The binder covers a patch of bacterial ribosome-binding factor A where a helix rich in charged and polar side chains runs beside strands carrying both hydrophobic and polar residues. It is a 65-residue minibinder of three helices, and it meets this surface mainly with the second and third.

Target sequence: MPKEFNRSDRVADAMQRSLANAIRMEIQDPRVGMVNINAVEVSRDLALAKVFVTFIGVDDERAIETSVSILNKAAGFLRNVVSKDLTIRSTPRIHFYYDKTAVRGQVLSSLIDRAIAEDKSHHQDDAGQEEE

Starting binder: SDEAELERLLREVRRYPGIGFNIPKFRKQKRAILAKADSPAERRKIIRQMIVFVANNIRAYLRSQ

Computed backbone of the complex, before any changes:
Amino acid sequence: MPKEFNRSDRVADAMQRSLANAIRMEIQDPRVGMVNINAVEVSRDLALAKVFVTFIGVDDERAIETSVSILNKAAGFLRNVVSKDLTIRSTPRIHFYYDKTAVRGQVLSSLIDRAIAEDKSHHQDDAGQEEE
Amino acid sequence: SDEAELERLLREVRRYPGIGFNIPKFRKQKRAILAKADSPAERRKIIRQMIVFVANNIRAYLRSQ
């Protein structure tokens, strides 16, 4: 098992957590709202992090472009926040992309739901749920 | 229901205080966003997005250990 080839994946996971917190705490522009980080891909040389995002409740293309632009203008600042939060020697540069694969977000939710439901199957399938 | 699923995930968040997830702030944002939803379909989409949001925060924390 080549543990050392997992460095970019480990950095990506750490950055995803740190960026999610940093955006929530530091980005005050009301146009950005609630940002979902769907994936972080870090290059093998650890120089670049591609961060794929969606914006909850936002479907308008212009609003999406504005929000991505705001995040990218803050990328250097967010990199500094992440750098202080992580103990890695060199923090990748950050670039935000809108995740146009809504399927990716829905697939993750479905996988989580399925895994949870399978854990619950020891009790029985949801004997029908009631909603008001 | 999707709202019940979201509440369950918020309970899971409480098990991991290291996440730094502010549940009261999240609930305030949730109410504000849902107040603007114009249809049942849009409301369902937003709730599912919020489920993914909370799940991603838990997953990212667990993976970053």

Every structure and outcome here is computed by a predictive model, not measured. Each mutant is made from the incumbent, the best design so far, and is compared with it. Its edits carry forward only if it becomes the new incumbent.

The first mutant carries N56I, and the modelled interface deteriorates. On the binder's third helix, N56 hydrogen-bonds to target N36 and to the backbone of target I37. Isoleucine's side chain can form neither bond, which probably explains the loss, though the mutant cannot be placed reliably on the target.

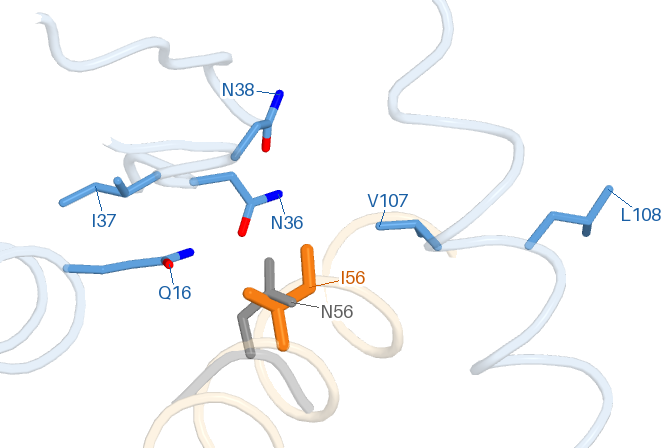
N56I, with the old side chain gray, the new one orange, and target residues including N36, I37 and N38 in blue. These views use one predicted model apiece and draw its polar contacts as dashes; only those that persist from model to model count as bonds in the text.

With Q49N, also on the third helix, the modelled interface worsens. Binder Q49 lies against target I56 and hydrogen-bonds to the backbone of target G57. Asparagine keeps the amide but is one carbon shorter, so it may fail to reach. The mutant's pose is too uncertain to confirm this.

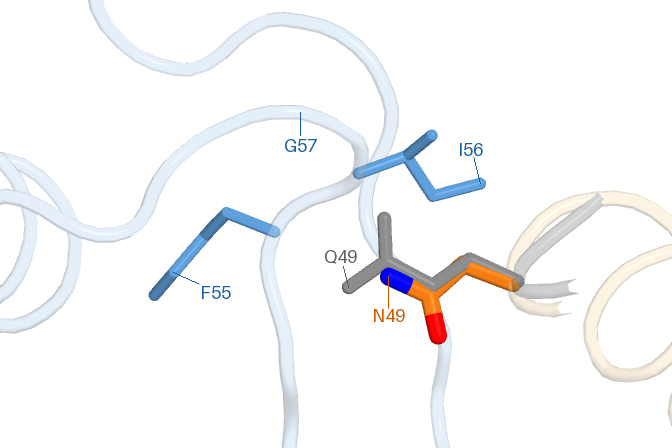
Q49N, overlaid on the incumbent's pose, beside target F55, I56 and G57.

Pairing Q49M with I51K makes the modelled interface deteriorate. Methionine cannot reproduce the hydrogen bond to target G57, while binder I51 has no consistent target contact, so a lysine there might instead disturb the binder's own packing. No dependable pose emerges, and the two effects cannot be separated.

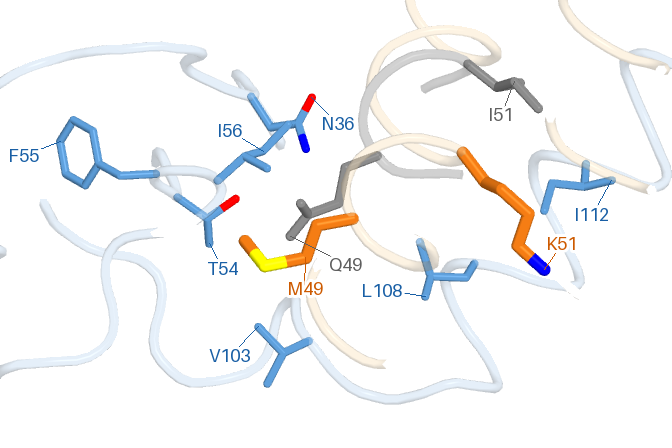
Q49M and I51K, with target residues including N36, I56 and L108.

A55V leaves the modelled interface about the same. This third-helix alanine only grazes target I112, and valine finds no lasting partner. Binder M50 gains contact with target M34, but the added hydrophobic bulk brings no net benefit, and the starting design remains the incumbent.

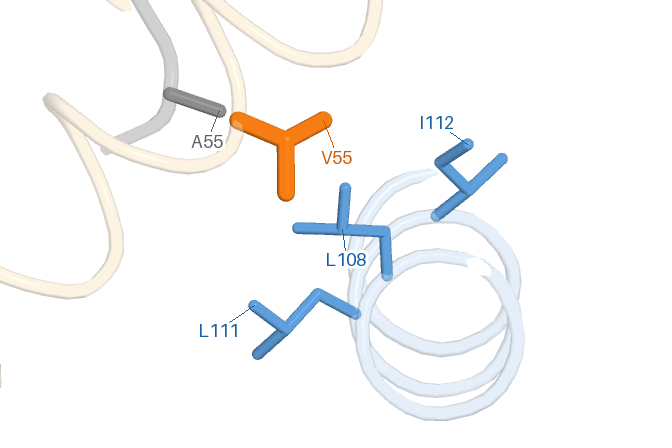
A55V near target L108, L111 and I112.

The next mutant carries F53Q, and the modelled interface improves. From the third helix, phenylalanine rests against target M34, V35, N36 and I56. Glutamine still lies against M34, N36 and I56, and adds a hydrogen bond to the backbone of V35. Its amide plausibly satisfies an exposed backbone group on the strand, which an aromatic ring cannot do as well. Binder F21 also gains contact with target R24, and binder M50 with target M34. This mutant becomes the incumbent.

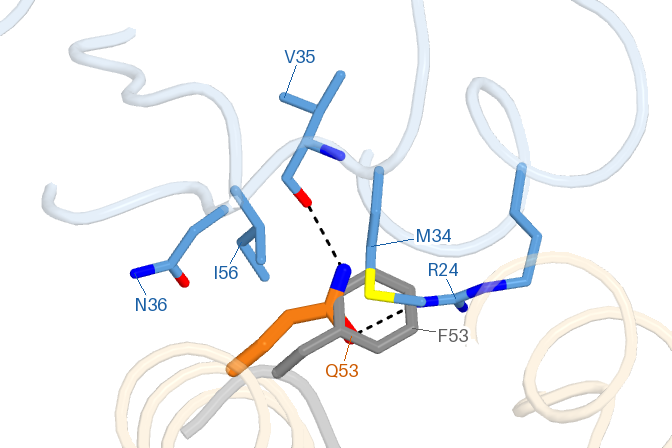
F53Q among target M34, V35, N36 and I56.

Q29E, on the second helix, causes a large deterioration of the modelled interface. Both side chains touch target M34, but the binder shifts and its Q53 loses contact with that methionine. Since the two residues are nearly identical in shape, the likely cost is a negative charge beside a hydrophobic side chain.

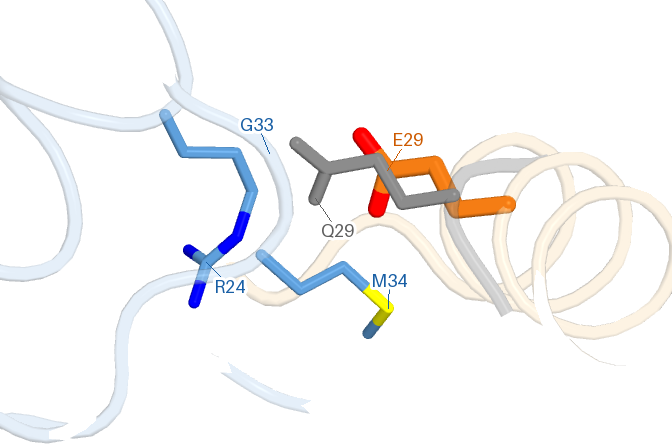
Q29E beside target R24, G33 and M34.

Under K30F, the modelled interface deteriorates sharply. The second-helix lysine only brushes target M34, and the mutant has no reliable placement. So slight an original contact does not explain so large a loss.

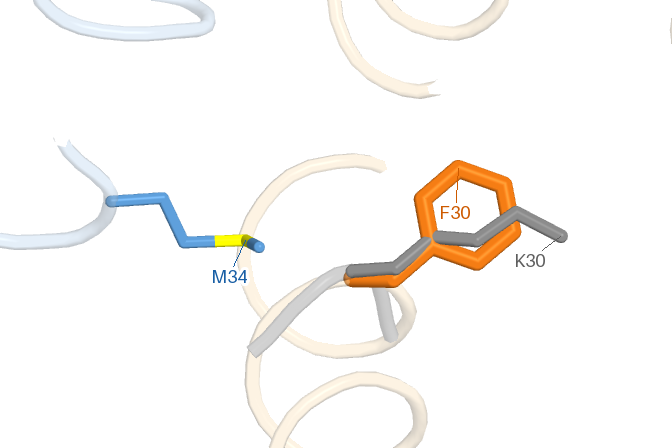
K30F near target M34.

Together, K25F and R59E leave the modelled interface far worse. On the second helix, phenylalanine lies against target R24 as lysine does. On the third, glutamate keeps arginine's contact with target L111 and adds a salt bridge to target R114. These contacts do not account for the result, and they show that a new salt bridge is no guarantee of a better design.

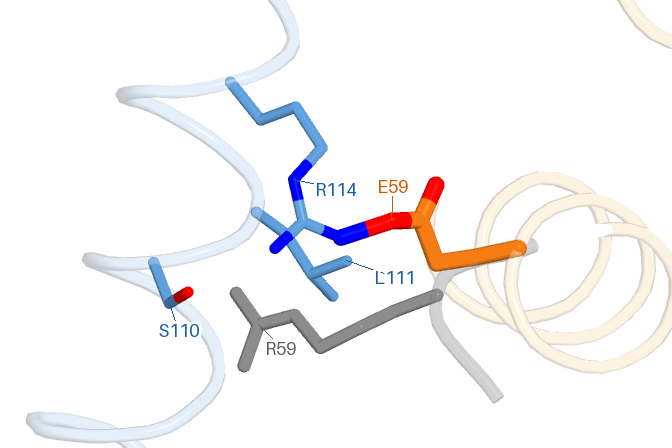
R59E with target S110, L111 and R114.

R63K makes little difference to the modelled interface and is not kept. Near the end of the third helix, arginine both rests against target D13 and forms a salt bridge with it. Lysine retains only the salt bridge, suggesting that a positive charge serves here without arginine's particular shape.

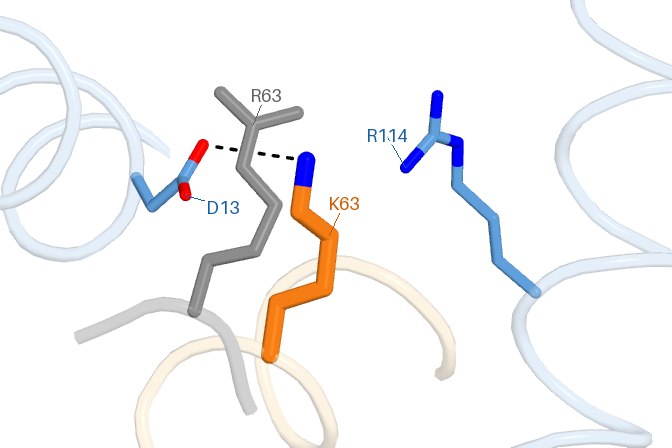
R63K with target D13 and R114.

With K45N, the modelled interface holds steady, and the incumbent stays. The third helix loses a salt bridge to target D59, but binder E42 also ceases to sit near that like charge. The two changes may cancel, or the bridge may simply contribute little.

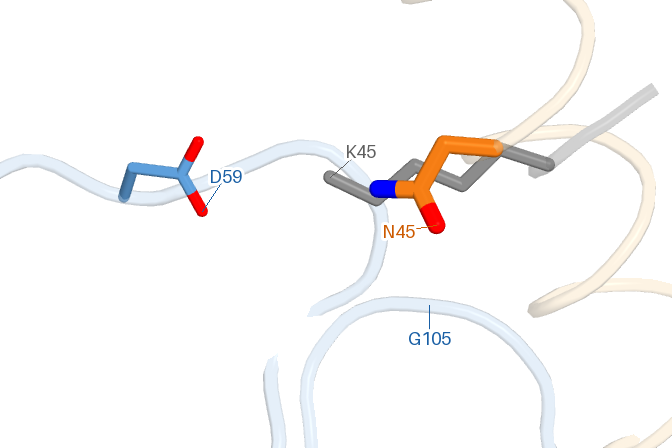
K45N with target D59 and G105.

The modelled interface deteriorates greatly with I33K. On the second helix, isoleucine makes a hydrophobic contact with target M34. Lysine would bring a charge into that contact, a likely penalty, although the mutant's position is unresolved.

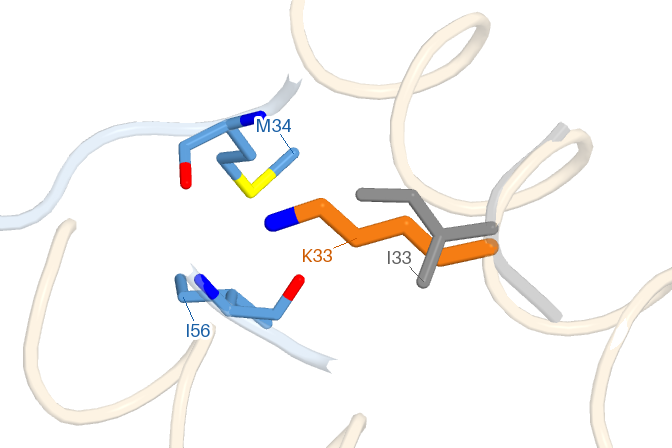
I33K, overlaid on the incumbent's pose, near target M34 and I56.

I33S, at the same position, also makes the modelled interface much worse. Serine is uncharged but small and polar, and again no trustworthy pose results. Charge alone therefore cannot explain both mutants. The shared cause is more probably the loss of isoleucine's hydrophobic bulk against target M34.

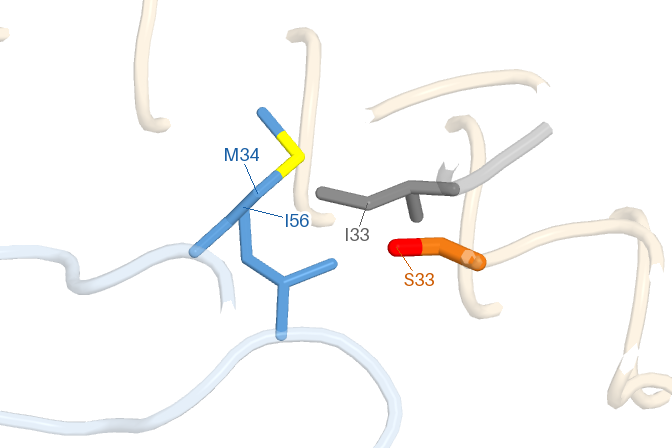
I33S near target M34 and I56.

F26N brings a steep deterioration in the modelled interface. This phenylalanine is another second-helix residue in contact with target M34, and a small amide is unlikely to replace its broad nonpolar face. The new contacts are unknown because the mutant cannot be positioned with confidence.

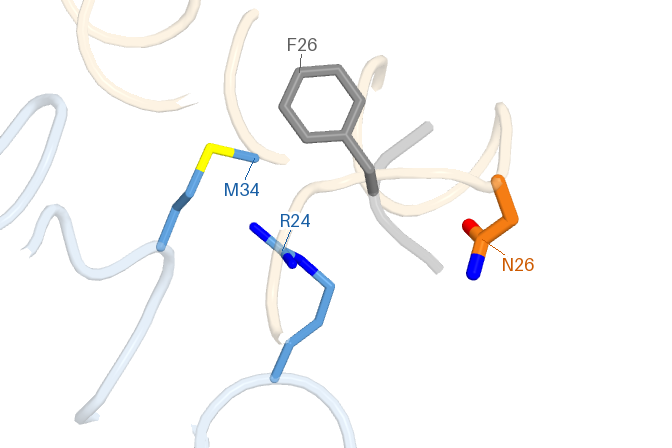
F26N, overlaid on the incumbent's pose, near target R24 and M34.

With I46L, the modelled interface improves. The third-helix isoleucine sits against target G57, whereas leucine only skims target I56 and G57. The binder shifts and its F26 gains contact with target R24, while its K45 loses the salt bridge to target D59 and its Q49 loses the hydrogen bond to target G57. The benefit may come from the overall seating, since the local contacts do not explain it. The incumbent now carries F53Q and I46L.

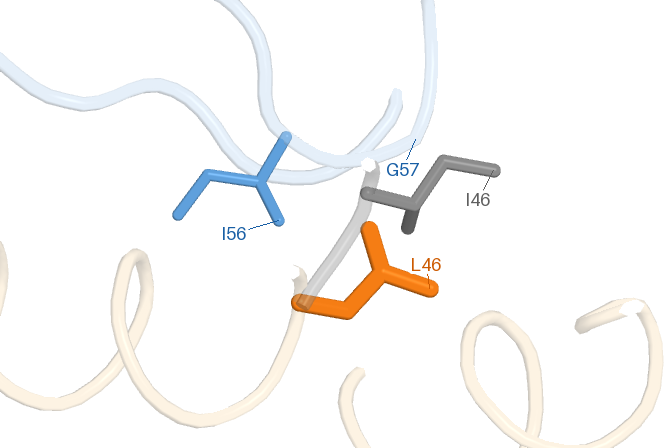
I46L beside target I56 and G57.

Combining I19D with R59V makes the modelled interface deteriorate severely. In the loop after the binder's first helix, aspartate loses isoleucine's faint contact with target R17, while valine on the third helix gains one with target L111. The pose moves, separating binder F26 and Q29 from target R24, and binder S64 from target D13. Those losses may outweigh the gain, but either edit could be responsible.

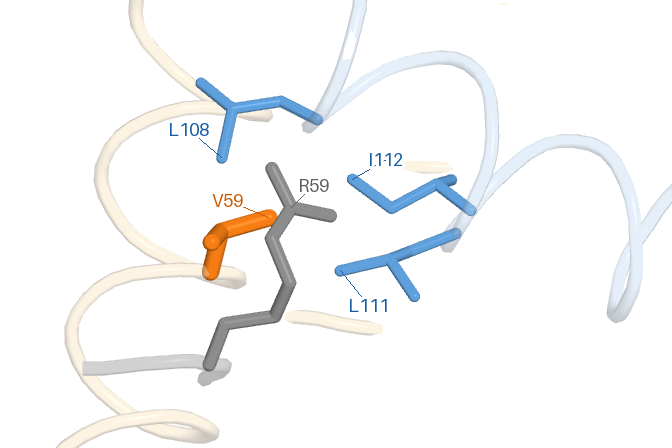
R59V near target L108, L111 and I112.

N57E and R59E, both on the third helix, together improve the modelled interface. Binder N57 hardly reaches target A20 and R24, whereas glutamate settles against the alanine and forms a salt bridge with the arginine. Binder R59 has no regular partner in the incumbent, and E59 only brushes target L108, S110 and L111. The pose shifts, and target R24 loses its contact with binder F26 and its hydrogen bonds to binder Q29 and Q53. The new charge pair is a plausible source of the gain, but neither edit is tested alone. Both join the incumbent.

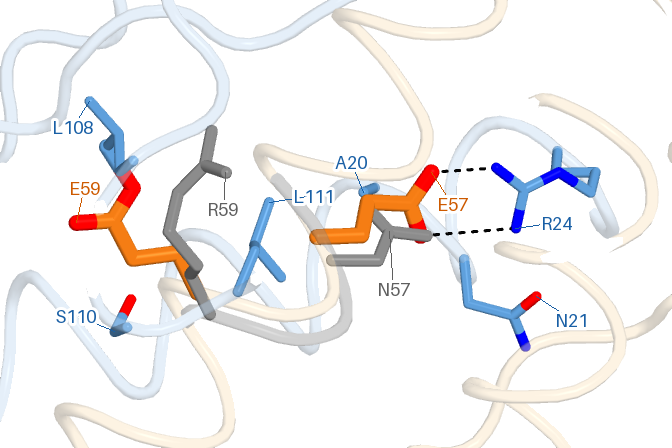
N57E and R59E, with target residues including A20, R24 and L111.

After G18E, the modelled interface is far poorer. Either residue makes only glancing contact with target R17. Nearby, however, binder G20 and N22 lose their backbone hydrogen bonds to target N21, and binder K25 loses contact with target M25. Glycine allows backbone angles that other residues resist, so the loop may need it to hold its shape.

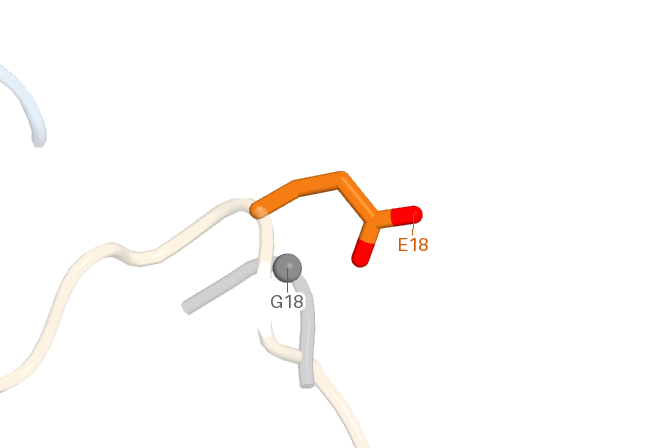
G18E, with no target residue close enough to be drawn.

The mutant with K25I and V52A shows a large deterioration of the modelled interface. Isoleucine keeps lysine's contacts with target R24 and M25, while alanine on the third helix gives up valine's light touch on target N36 and G105. These small changes leave the result unexplained. Both mutants that replace binder K25 fare badly, which hints that it matters, but each carries a second edit.

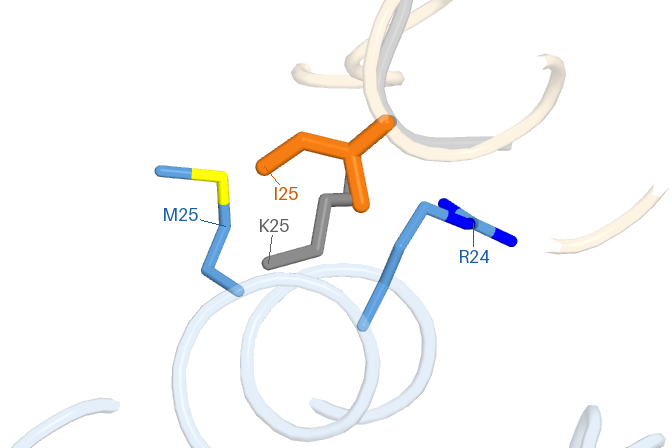
K25I beside target R24 and M25.

With E12F and I19M, the modelled interface deteriorates. On the first helix, phenylalanine just reaches target A115, where glutamate has no stable contact. In the loop, methionine grazes target R17 much as isoleucine does. Binder N56 gains a hydrogen bond to target N38, but binder N22 loses its backbone bond to target N21, and binder A60 and S64 part from target R17 and A14, respectively. The losses seem to dominate, though they cannot be assigned to one edit.

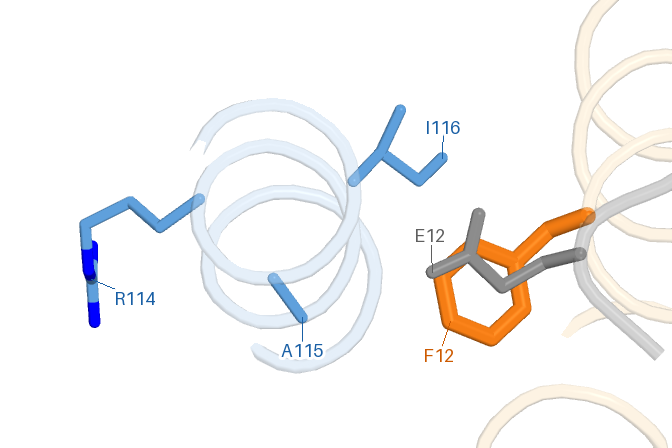
E12F near target R114, A115 and I116.

The best design overall carries I46L, F53Q, N57E and R59E. Its modelled interface is far better than that of the starting binder and is predicted with confidence.

Final binder: SDEAELERLLREVRRYPGIGFNIPKFRKQKRAILAKADSPAERRKLIRQMIVQVANEIEAYLRSQ

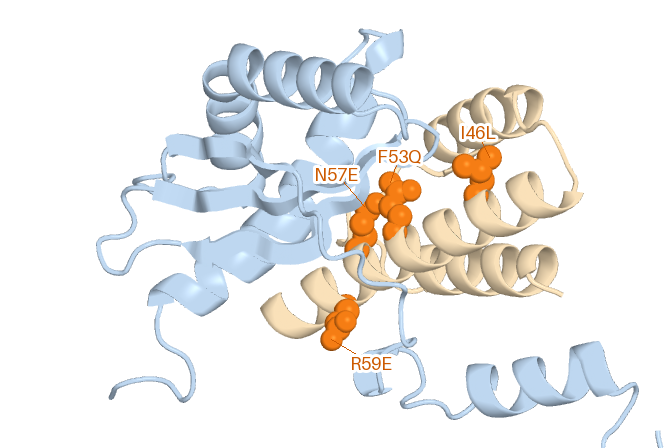
The final complex, with the target pale blue, the binder pale orange and the side chains changed by I46L, F53Q, N57E and R59E as orange spheres.

Against this target, the predictions favor a binder that surrounds target M34 and I56 with hydrophobic side chains, supplied here by F26, I33 and M50. Along the strands they favor amides with enough reach: binder Q53 bonds to the backbone of target V35, binder N56 bonds to target N36, and binder Q49 lies against target I56. Along the target's helix, the preferred design offers complementary charges, with glutamate at binder position 57 facing target R24 and a positive residue at 63 facing target D13. Leucine is preferred to isoleucine at binder position 46, and glycine at 18 appears to help the loop present its backbone to target N21.

The predictions argue against polar replacements at binder positions 26 and 33, a negative charge at 29, an aromatic ring at 30, a shorter amide at 49 and a hydrophobic residue at 56. Less certainly, they also favor leaving binder K25 in place against target R24 and M25.